User: The target is a PEP-CTERM protein-sorting domain-containing protein from an unclassified Duganella, possibly just one domain of it.

Target sequence: MKRALHALLLGLMTLAALPSASAKDITLDFENMPPGPLFQGDAFDIGHDVYFEPFSVSSSAQPGDYVGEVVESAWAGEQCGQVQCPGTGGTYLAALNDSAMYFSTFSGQAFSVKSLDASFLGPQAASYYPTMGALRIQANRADGSYALATFYLGPPGDNGYEFTHFTTSSAFANDQFVEIYVFGLACNSAGSCSAFNSDRGQFALDNLVLTSAVPEPSTWLLLGGGLLLIGAVRRRRA

Starting minibinder sequence: MKRKKTEKRMWKVIIVSLAEEIDDLLENPDDEDSEEEIEFFKEILNGYDEKAEASGLSPEEVQKKFDKLEEKLRKRR

Predicted structure:
Amino acid sequence: MKRALHALLLGLMTLAALPSASAKDITLDFENMPPGPLFQGDAFDIGHDVYFEPFSVSSSAQPGDYVGEVVESAWAGEQCGQVQCPGTGGTYLAALNDSAMYFSTFSGQAFSVKSLDASFLGPQAASYYPTMGALRIQANRADGSYALATFYLGPPGDNGYEFTHFTTSSAFANDQFVEIYVFGLACNSAGSCSAFNSDRGQFALDNLVLTSAVPEPSTWLLLGGGLLLIGAVRRRRA
Amino acid sequence: MKRKKTEKRMWKVIIVSLAEEIDDLLENPDDEDSEEEIEFFKEILNGYDEKAEASGLSPEEVQKKFDKLEEKLRKRR
């Protein structure tokens, strides 16, 4: 009994020494999505085990309501109408009106959020504020608690709104979330920002980088690897 | 079906956003949009008890913040 416990403890120590944290960065660049409108009720498998759903935050939203666009930047002028969408970046997501973007994993695998590219979206105007809006991420943990990250978005340039690259804080990037909501805030001339009380909190999203902080289960791999090694020796790999 | 899941998601994000904005207005009550935001908050808080399960926030704490904000704005008049 004591010798078996010693071997188990030594095996556990060697297993704990084996795994490097195999955090994998997954870039959601949306290049695999066909350009076109997004509607209430749409849901997507965008690869990498990631579920995506755009939705209106209106309690009266109906299936088929227009909530956004998969924008091909070369076609942004046609796709976005009066909204000054970015003319660069390839294919990206635009959240329009009062919509939000939901991301989770099909497997339930926890993840963190490392970085993203974002811009504000709005119609042409006579003048613009230094801060037009914000993008906020509400990231929910398995226990129902949450963390927030907020990124402020500037006025358009000569050719429409432009993406800015944002990196999350170290604490946010090293957290473990099971789902995130990405949504926009619109700001007034004094720089005060609010969400969901108008259709003005519009944003574009590209290059959303998620990372898994969960290491491979070294105990399972060593036990499985040991059994496979024994089986492979007997079979002789042909 | 998916509508029930989407509705729960909607309330998770709206209620958290509301609580965050109440805190912001408590620090800056002279915001030009404060009266419109108060009316929006009243609409959301009506029936909050039925939505509270989705938010992860204490309904009592959110209501206390809102009542404090309303009182602060009324005193400015």

Advisor: Every structure and outcome here is predicted, and none rests on binding measurements.

User: Say what the binder replacements Lys12Phe/Ser17Met do to the interaction with the target.

Advisor: They are predicted to loosen it greatly, so the starting design remains the reference. In its first helix, Lys12 forms a salt bridge with target Glu179, lies against Tyr181 and hydrogen-bonds through its backbone to Gln138, while Ser17 meets target Phe183 and Phe196. The candidate has no reliable placement. Losing the charge or crowding a small site could each be responsible.

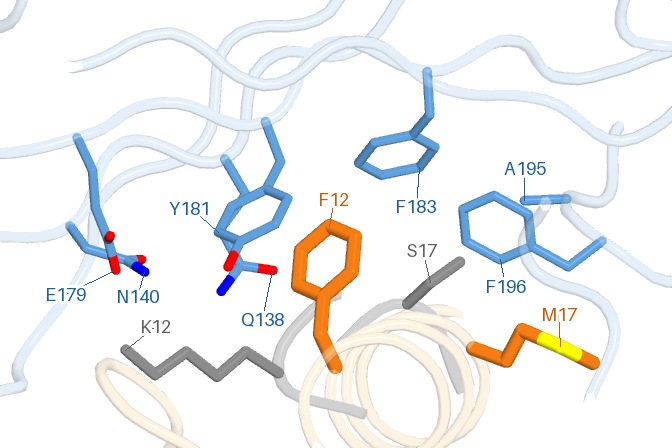
Lys12Phe/Ser17Met near target Glu179, Tyr181, Phe183 and Phe196, with old side chains gray, new ones orange and target residues blue. In every panel, a dashed line is a polar contact in that particular model; some don't hold up in repeat predictions, and the text doesn't count them.

User: With Glu21Asp, is binding tightened or loosened?

Advisor: Loosened, going by the prediction. Glu21, in the first helix, rests against target Ser194 and hydrogen-bonds to the Ala195 backbone. Aspartate keeps the charge but is one carbon shorter, and only grazes them. Binder Ser17 also loses touch with target Phe183.

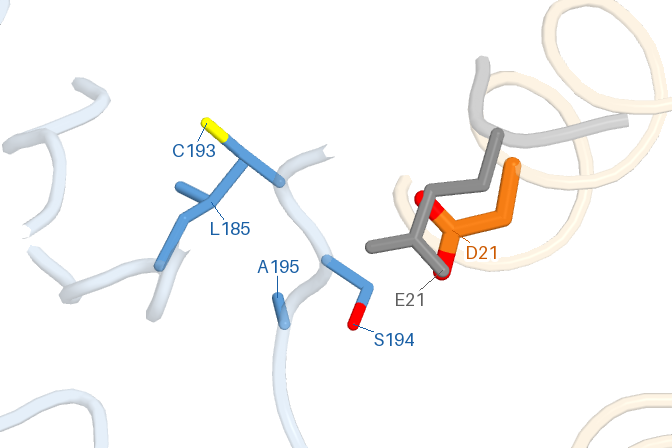
Glu21Asp beside target Ser194 and Ala195.

User: Would Glu37Arg/Tyr48Met disrupt binding?

Advisor: No, the pair is predicted to enhance it and becomes the reference. In the second helix, Glu37 hydrogen-bonds to target Ser194, whereas the longer arginine lies along Ser194 and bonds to Ser192. Loop position 48 makes no lasting contact either way, and binder Lys12 loses its bond to target Gln138. Arginine may ease repulsion among the binder's many nearby acids, but neither replacement can be credited alone.

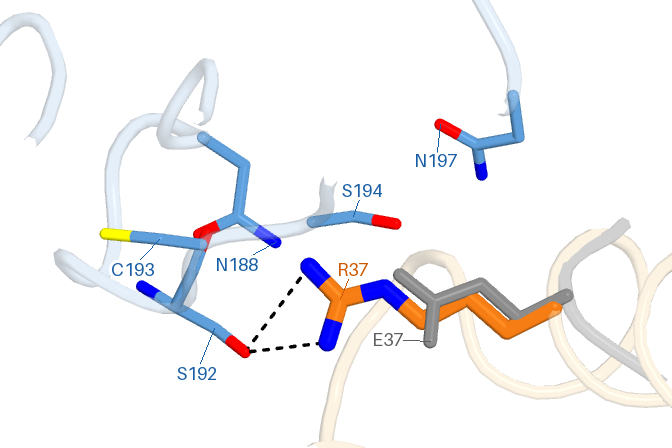
Glu37Arg beside target Ser192 and Ser194.

User: What is your best estimate: does Arg9Asn/Arg37Ala strengthen, weaken or preserve binding?

Advisor: It weakens it severely, by this estimate, and no dependable binding arrangement emerges. Arg9, in the first helix, forms a salt bridge with target Glu53 and lies against Tyr102 and Tyr181. Asparagine is short and neutral, and alanine cannot make Arg37's hydrogen bond to target Ser192, so both helices probably lose a hold.

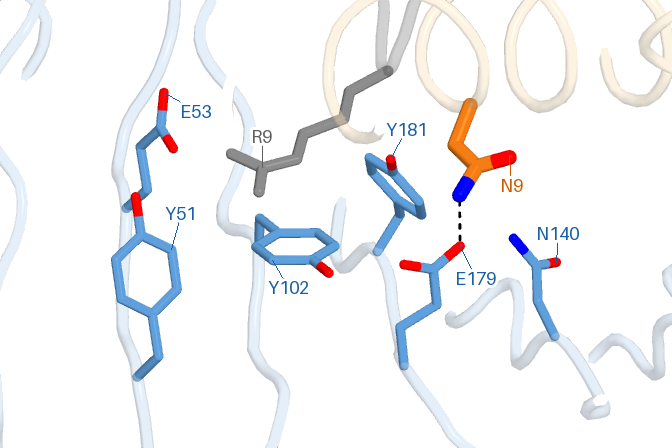
Arg9Asn near target Glu53, Tyr102 and Tyr181.

User: Is it accurate to say that the Val16Ala candidate outperforms the reference?

Advisor: No, its predicted binding is far poorer. Val16, in the first helix, fits against target Gln138, Tyr146 and Leu148, while alanine reaches only Tyr146. A new hydrogen bond from binder Glu32 to target Ser189 does not compensate. Valine's two methyl groups seem to fill an important, largely nonpolar patch.

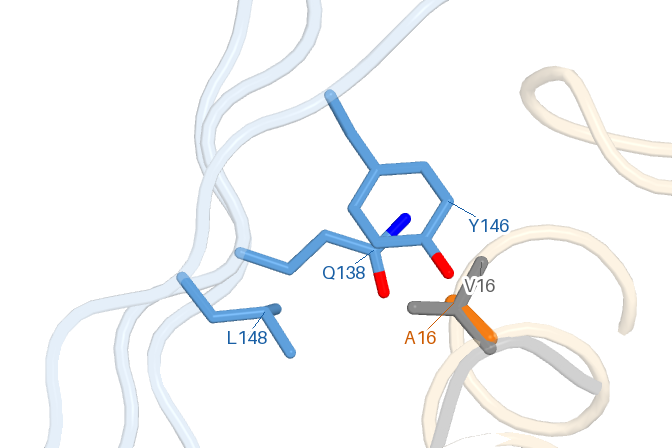
Val16Ala against target Gln138, Tyr146 and Leu148.

User: Say what Arg9Lys/Arg37Glu does to the interaction.

Advisor: It loosens it sharply in the model. Lys9 keeps the salt bridge to target Glu53 and both tyrosine contacts, and adds Phe55. Glu37 bonds to target Ser194 in place of Ser192, while the binder's loop residues Glu32 and Asp33 let go of target Asn188. That loss may matter, but this pair cannot show which replacement is at fault.

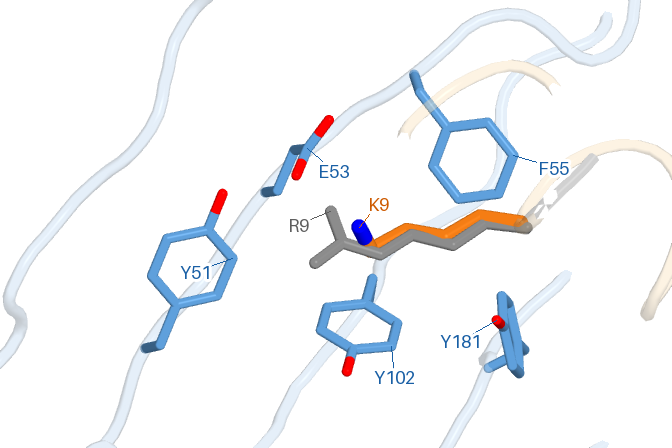
Arg9Lys among target Glu53, Phe55, Tyr102 and Tyr181.

User: With Phe41Tyr/Gly47Lys, is binding tightened or loosened?

Advisor: Tightened, by the look of the prediction, and both carry into the reference. Neither original residue, both in the second helix, has a persistent target contact. Nor does Tyr41, but Lys47 hydrogen-bonds to target Ser59. Binder Lys2 gains a bond to the target's Gly41 backbone and Lys12 recovers its bond to target Gln138, though binder Ile14 leaves target Phe196. Replacing flexible glycine may also steady the helix, but the two contributions cannot be separated.

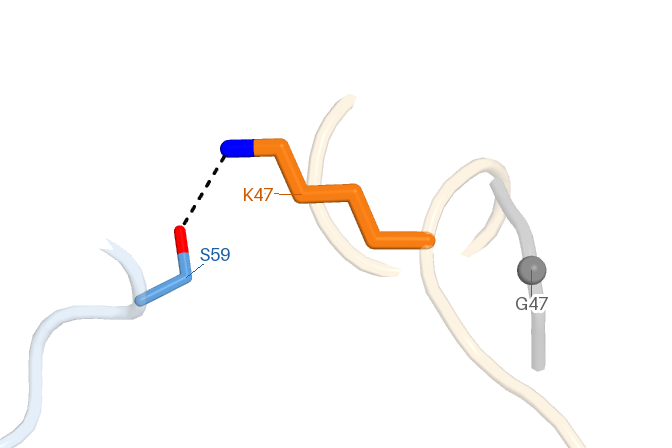
Gly47Lys near target Ser59, with the two binders superimposed.

User: Would Arg9Met/Met10His disrupt binding?

Advisor: Yes, heavy disruption is predicted. Met9 still touches target Glu53, Phe55, Tyr102 and Tyr181, but cannot form the salt bridge. Next door, Met10 lies on target Val57 and Ser59, whereas histidine contacts Phe55, Ser56 and Val57 and bonds to the Ser56 backbone. These contacts apparently cannot make up for the lost charge, methionine's flexible nonpolar fit, or both.

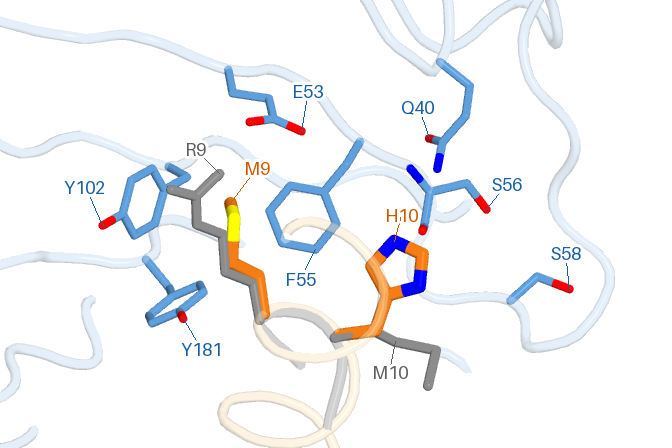
Arg9Met/Met10His near target Glu53, Phe55, Ser56 and Tyr181.

User: Could you estimate whether Arg9Ile/Arg37Ile strengthens, weakens or preserves binding?

Advisor: It weakens it greatly, by this estimate. Ile9 keeps the aromatic neighbours and bonds through its backbone to target Tyr181, but the salt bridge is gone. Ile37 touches target Ser194 and Asn197 without bonding to Ser192. Binder Glu32 gains a bond to target Ser189, yet Thr6, Val16 and Ser17 lose contact with target Phe55, Leu148 and Phe183, respectively, suggesting that the first helix sits less snugly.

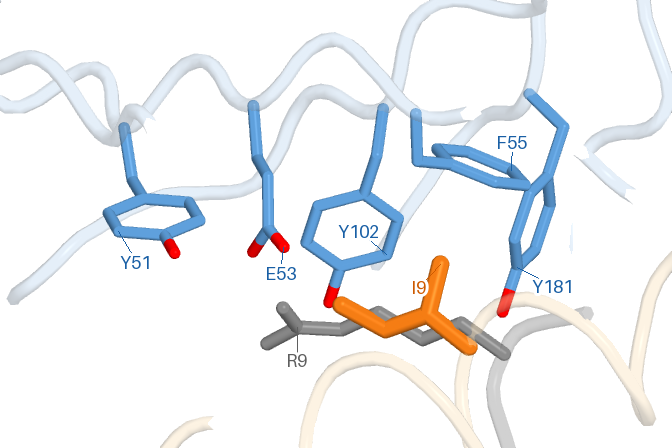
Arg9Ile among target Glu53, Phe55, Tyr102 and Tyr181.

User: Is it fair to say that Arg9Gly/Glu32Arg outperforms the reference?

Advisor: No, it is predicted to underperform. Gly9 only brushes target Tyr181, and Arg32 skims target residues 188 to 190, where Glu32 rests on Asn188. The binder shifts: its Lys2 loses the bond to target Gly41, its Lys12 trades target Glu179 and Gln138 for the Gly144 backbone, and its Thr6 settles against target Glu53 and Tyr102. That resettling may be why the drop is milder than for the earlier pairs involving position 9.

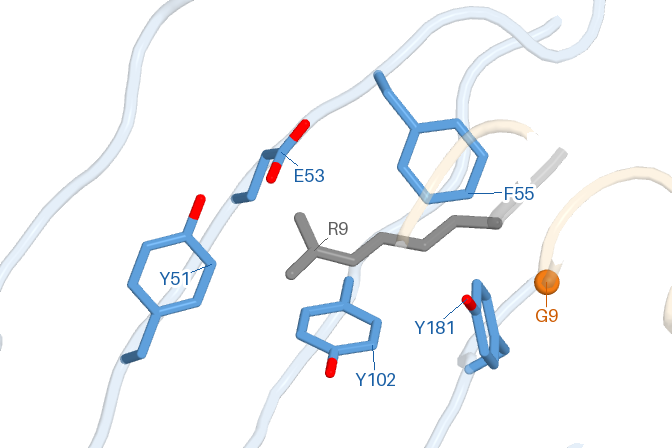
Arg9Gly near target Glu53, Tyr102 and Tyr181.

User: Say what Lys2Phe/Glu21Leu does to the interaction.

Advisor: The prediction is a much looser interaction, with no trustworthy placement of the binder. In the reference, Lys2 bonds to the target backbone at Gly41 and Glu21 at Ala195. Neither new side chain can hydrogen-bond, so the first helix plausibly loses a tether near each end.

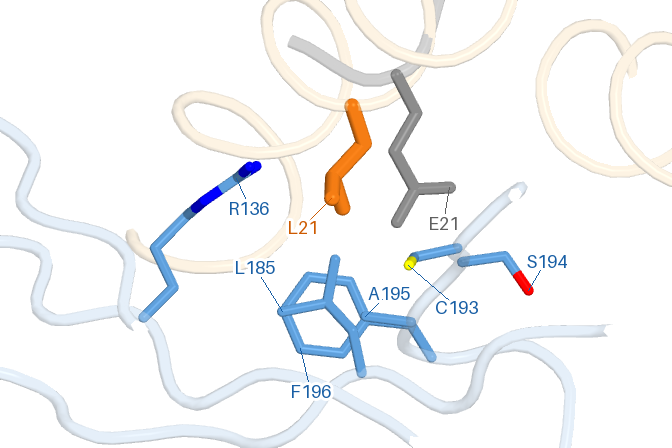
Glu21Leu near target Leu185, Ser194 and Ala195.

User: With Arg9His/Val16Leu, is binding tightened or loosened?

Advisor: Loosened a great deal, as modelled, and the position of the binder is too uncertain to read contacts from. Histidine is shorter than arginine and mostly neutral, a poor partner for target Glu53. Leucine may overfill valine's place against target Gln138, Tyr146 and Leu148, though its own effect is unknown.

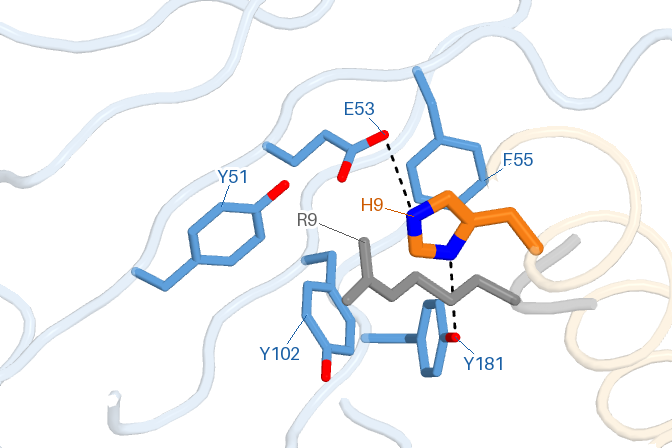
Arg9His near target Glu53, Phe55, Tyr102 and Tyr181.

User: Would Ile44Gln disrupt binding?

Advisor: No, predicted binding improves, and this candidate becomes the reference. The contacts do not explain it: neither residue at this second-helix position steadily touches the target, and binder Lys2 and Ser17 lose their contacts with target Gly41 and Phe183. Polar, helix-friendly glutamine may suit the binder's own fold better.

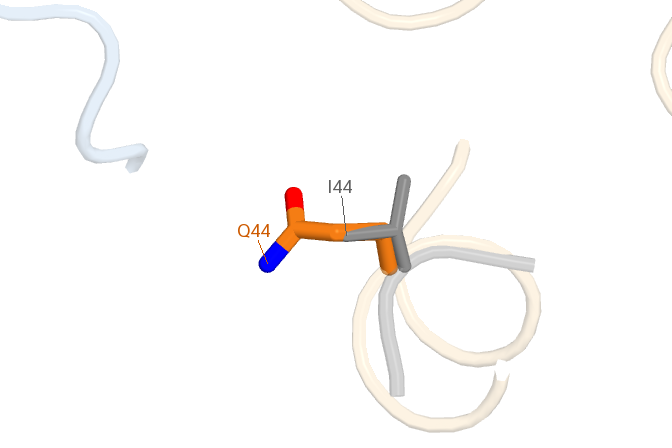
Ile44Gln, with no target residue near enough to be drawn.

User: On this reference, would you estimate that Glu21Asp strengthens, weakens or preserves binding?

Advisor: It weakens it again, by this estimate. This time aspartate keeps both the contact with target Ser194 and the Ala195 backbone bond, while binder Lys2 and Gly56 gain bonds to target Gly41 and Gly144. Lost contacts therefore cannot be the whole story. The shorter side chain may give poorer geometry, and aspartate generally favors helices less than glutamate.

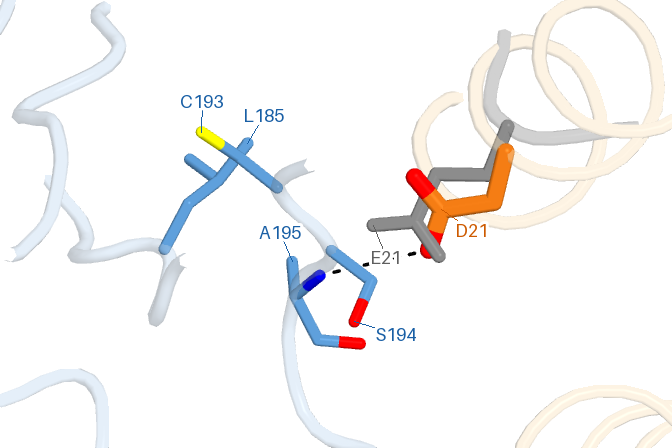
Glu21Asp near target Cys193, Ser194 and Ala195.

User: Is it accurate to say that Glu21Trp outperforms the reference?

Advisor: No, it falls far short in predicted binding. Tryptophan makes only glancing contact with target Cys193 and Ser194 and loses the Ala195 bond. The binder's Arg37 and Tyr41 add hydrogen bonds to this stretch of the target without making up the difference. A bulky ring seems a poor substitute for a carboxylate facing exposed backbone.

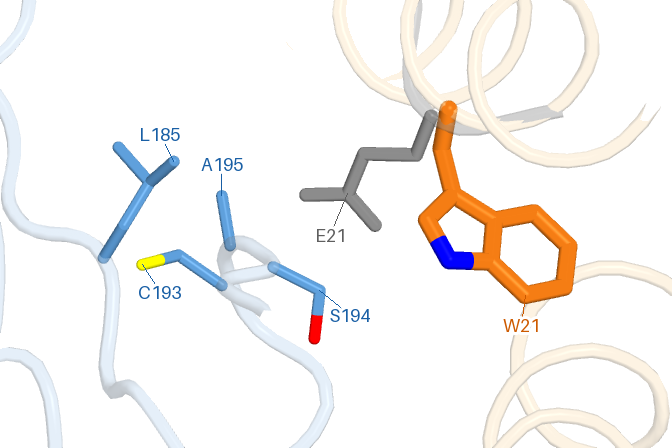
Glu21Trp beside target Cys193, Ser194 and Ala195.

User: Say what Lys47Leu/Ala54Gln does to the interaction.

Advisor: It is predicted to loosen it drastically, leaving no credible bound arrangement. In the current reference, Lys47 only grazes target Ser59, and the loop residue Ala54 only grazes target Gly144 and Tyr146. Such faint contacts do not explain the drop. Glutamine might crowd the loop, or leucine might alter the binder's fold.

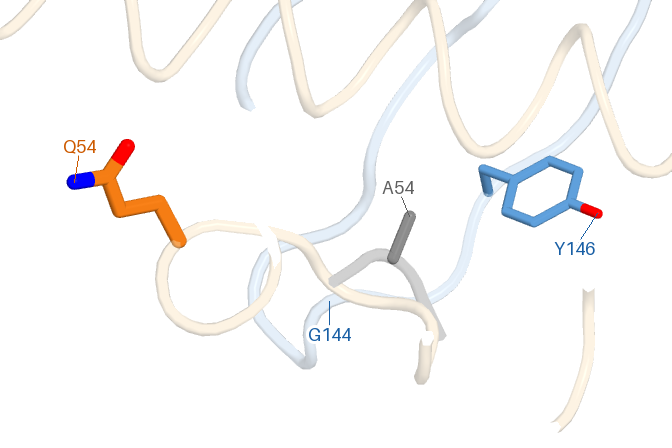
Ala54Gln near target Gly144 and Tyr146, with the two binders superimposed.

User: With Arg9Lys alone, is binding tightened or loosened?

Advisor: Loosened substantially, according to the prediction. Lysine retains the salt bridge with target Glu53 and the contacts with Tyr102 and Tyr181, and also touches Phe55, while binder Arg3 gains a bond to the target's Ala61 backbone. Positive charge alone appears insufficient. Arginine's flat guanidinium group can share several hydrogen bonds and lie against aromatic rings, which may be what every substitute has lacked.

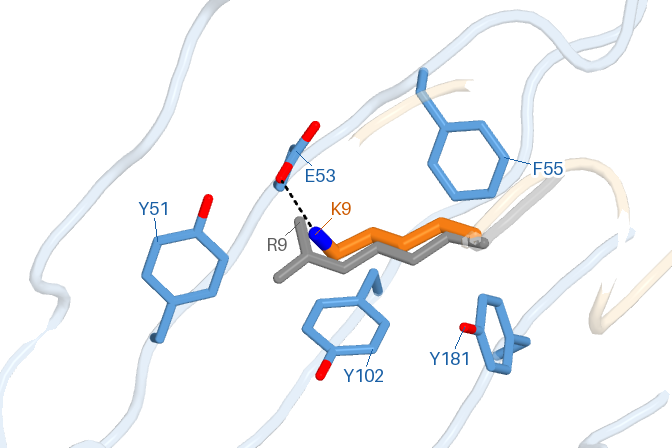
Arg9Lys beside target Glu53, Tyr102 and Tyr181.

User: Would Met10Gln/Ile14Gly disrupt binding?

Advisor: Yes, and the predicted disruption is large. Met10 spans target Val57, Ser58 and Ser59, while glutamine touches Phe55 and Val57 and bonds to the backbone of Ser56 and Ser58. One helical turn along, Ile14 also covers target Val57, a contact that glycine gives up. Reduced nonpolar cover and a floppier helix could both contribute.

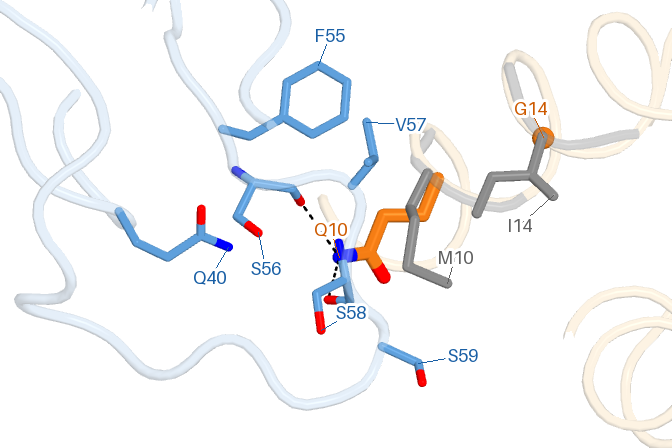
Met10Gln/Ile14Gly near target Ser56, Val57, Ser58 and Ser59.

User: Which design comes out best overall?

Advisor: The one carrying Glu37Arg/Phe41Tyr/Ile44Gln/Gly47Lys/Tyr48Met. Its predicted binding is far better than that of the starting design, and its interface is modelled with confidence.

Final sequence: MKRKKTEKRMWKVIIVSLAEEIDDLLENPDDEDSEERIEFYKEQLNKMDEKAEASGLSPEEVQKKFDKLEEKLRKRR

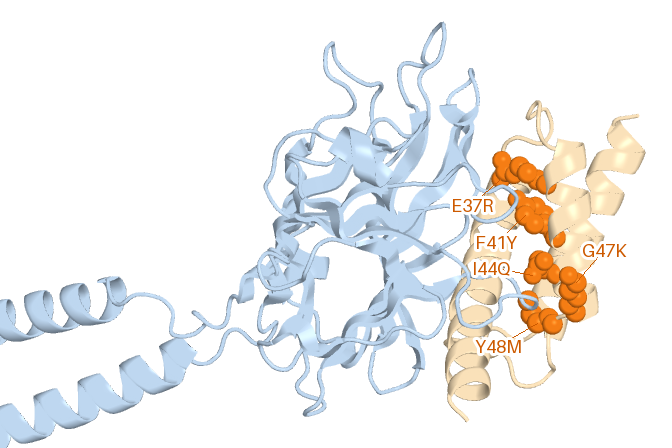
The whole final complex, with the target pale blue, the binder pale orange and side chains that differ from the start as orange spheres.

User: What does this target want from a binder?

Advisor: The predictions favor keeping the first helix as it is, laid across the target's strands. Single replacements give the clearest evidence: arginine at 9 for target Glu53, Tyr102 and Tyr181, valine at 16 to fill the patch by target Tyr146 and Leu148, and glutamate at 21 for the target's Ala195 backbone. Paired replacements more tentatively support nonpolar Met10 and Ile14 over target Val57, Lys12 opposite target Glu179, and a small residue at 17.

In the modelled complex, binder Val13 and Phe40 also supply nonpolar cover for target Phe196, the binder's acidic loop at 31 to 33 holds target Asn188, and Arg37 bonds to target Ser192. The predicted gains all come from changes in or just after the second helix, mostly at positions with little target contact, and only glutamine at 44 is shown to help by itself.

The predictions argue against swapping Arg9 even for lysine, shrinking Val16, shortening Glu21 or making it bulky, and giving up charged or nonpolar anchors merely to gain other contacts.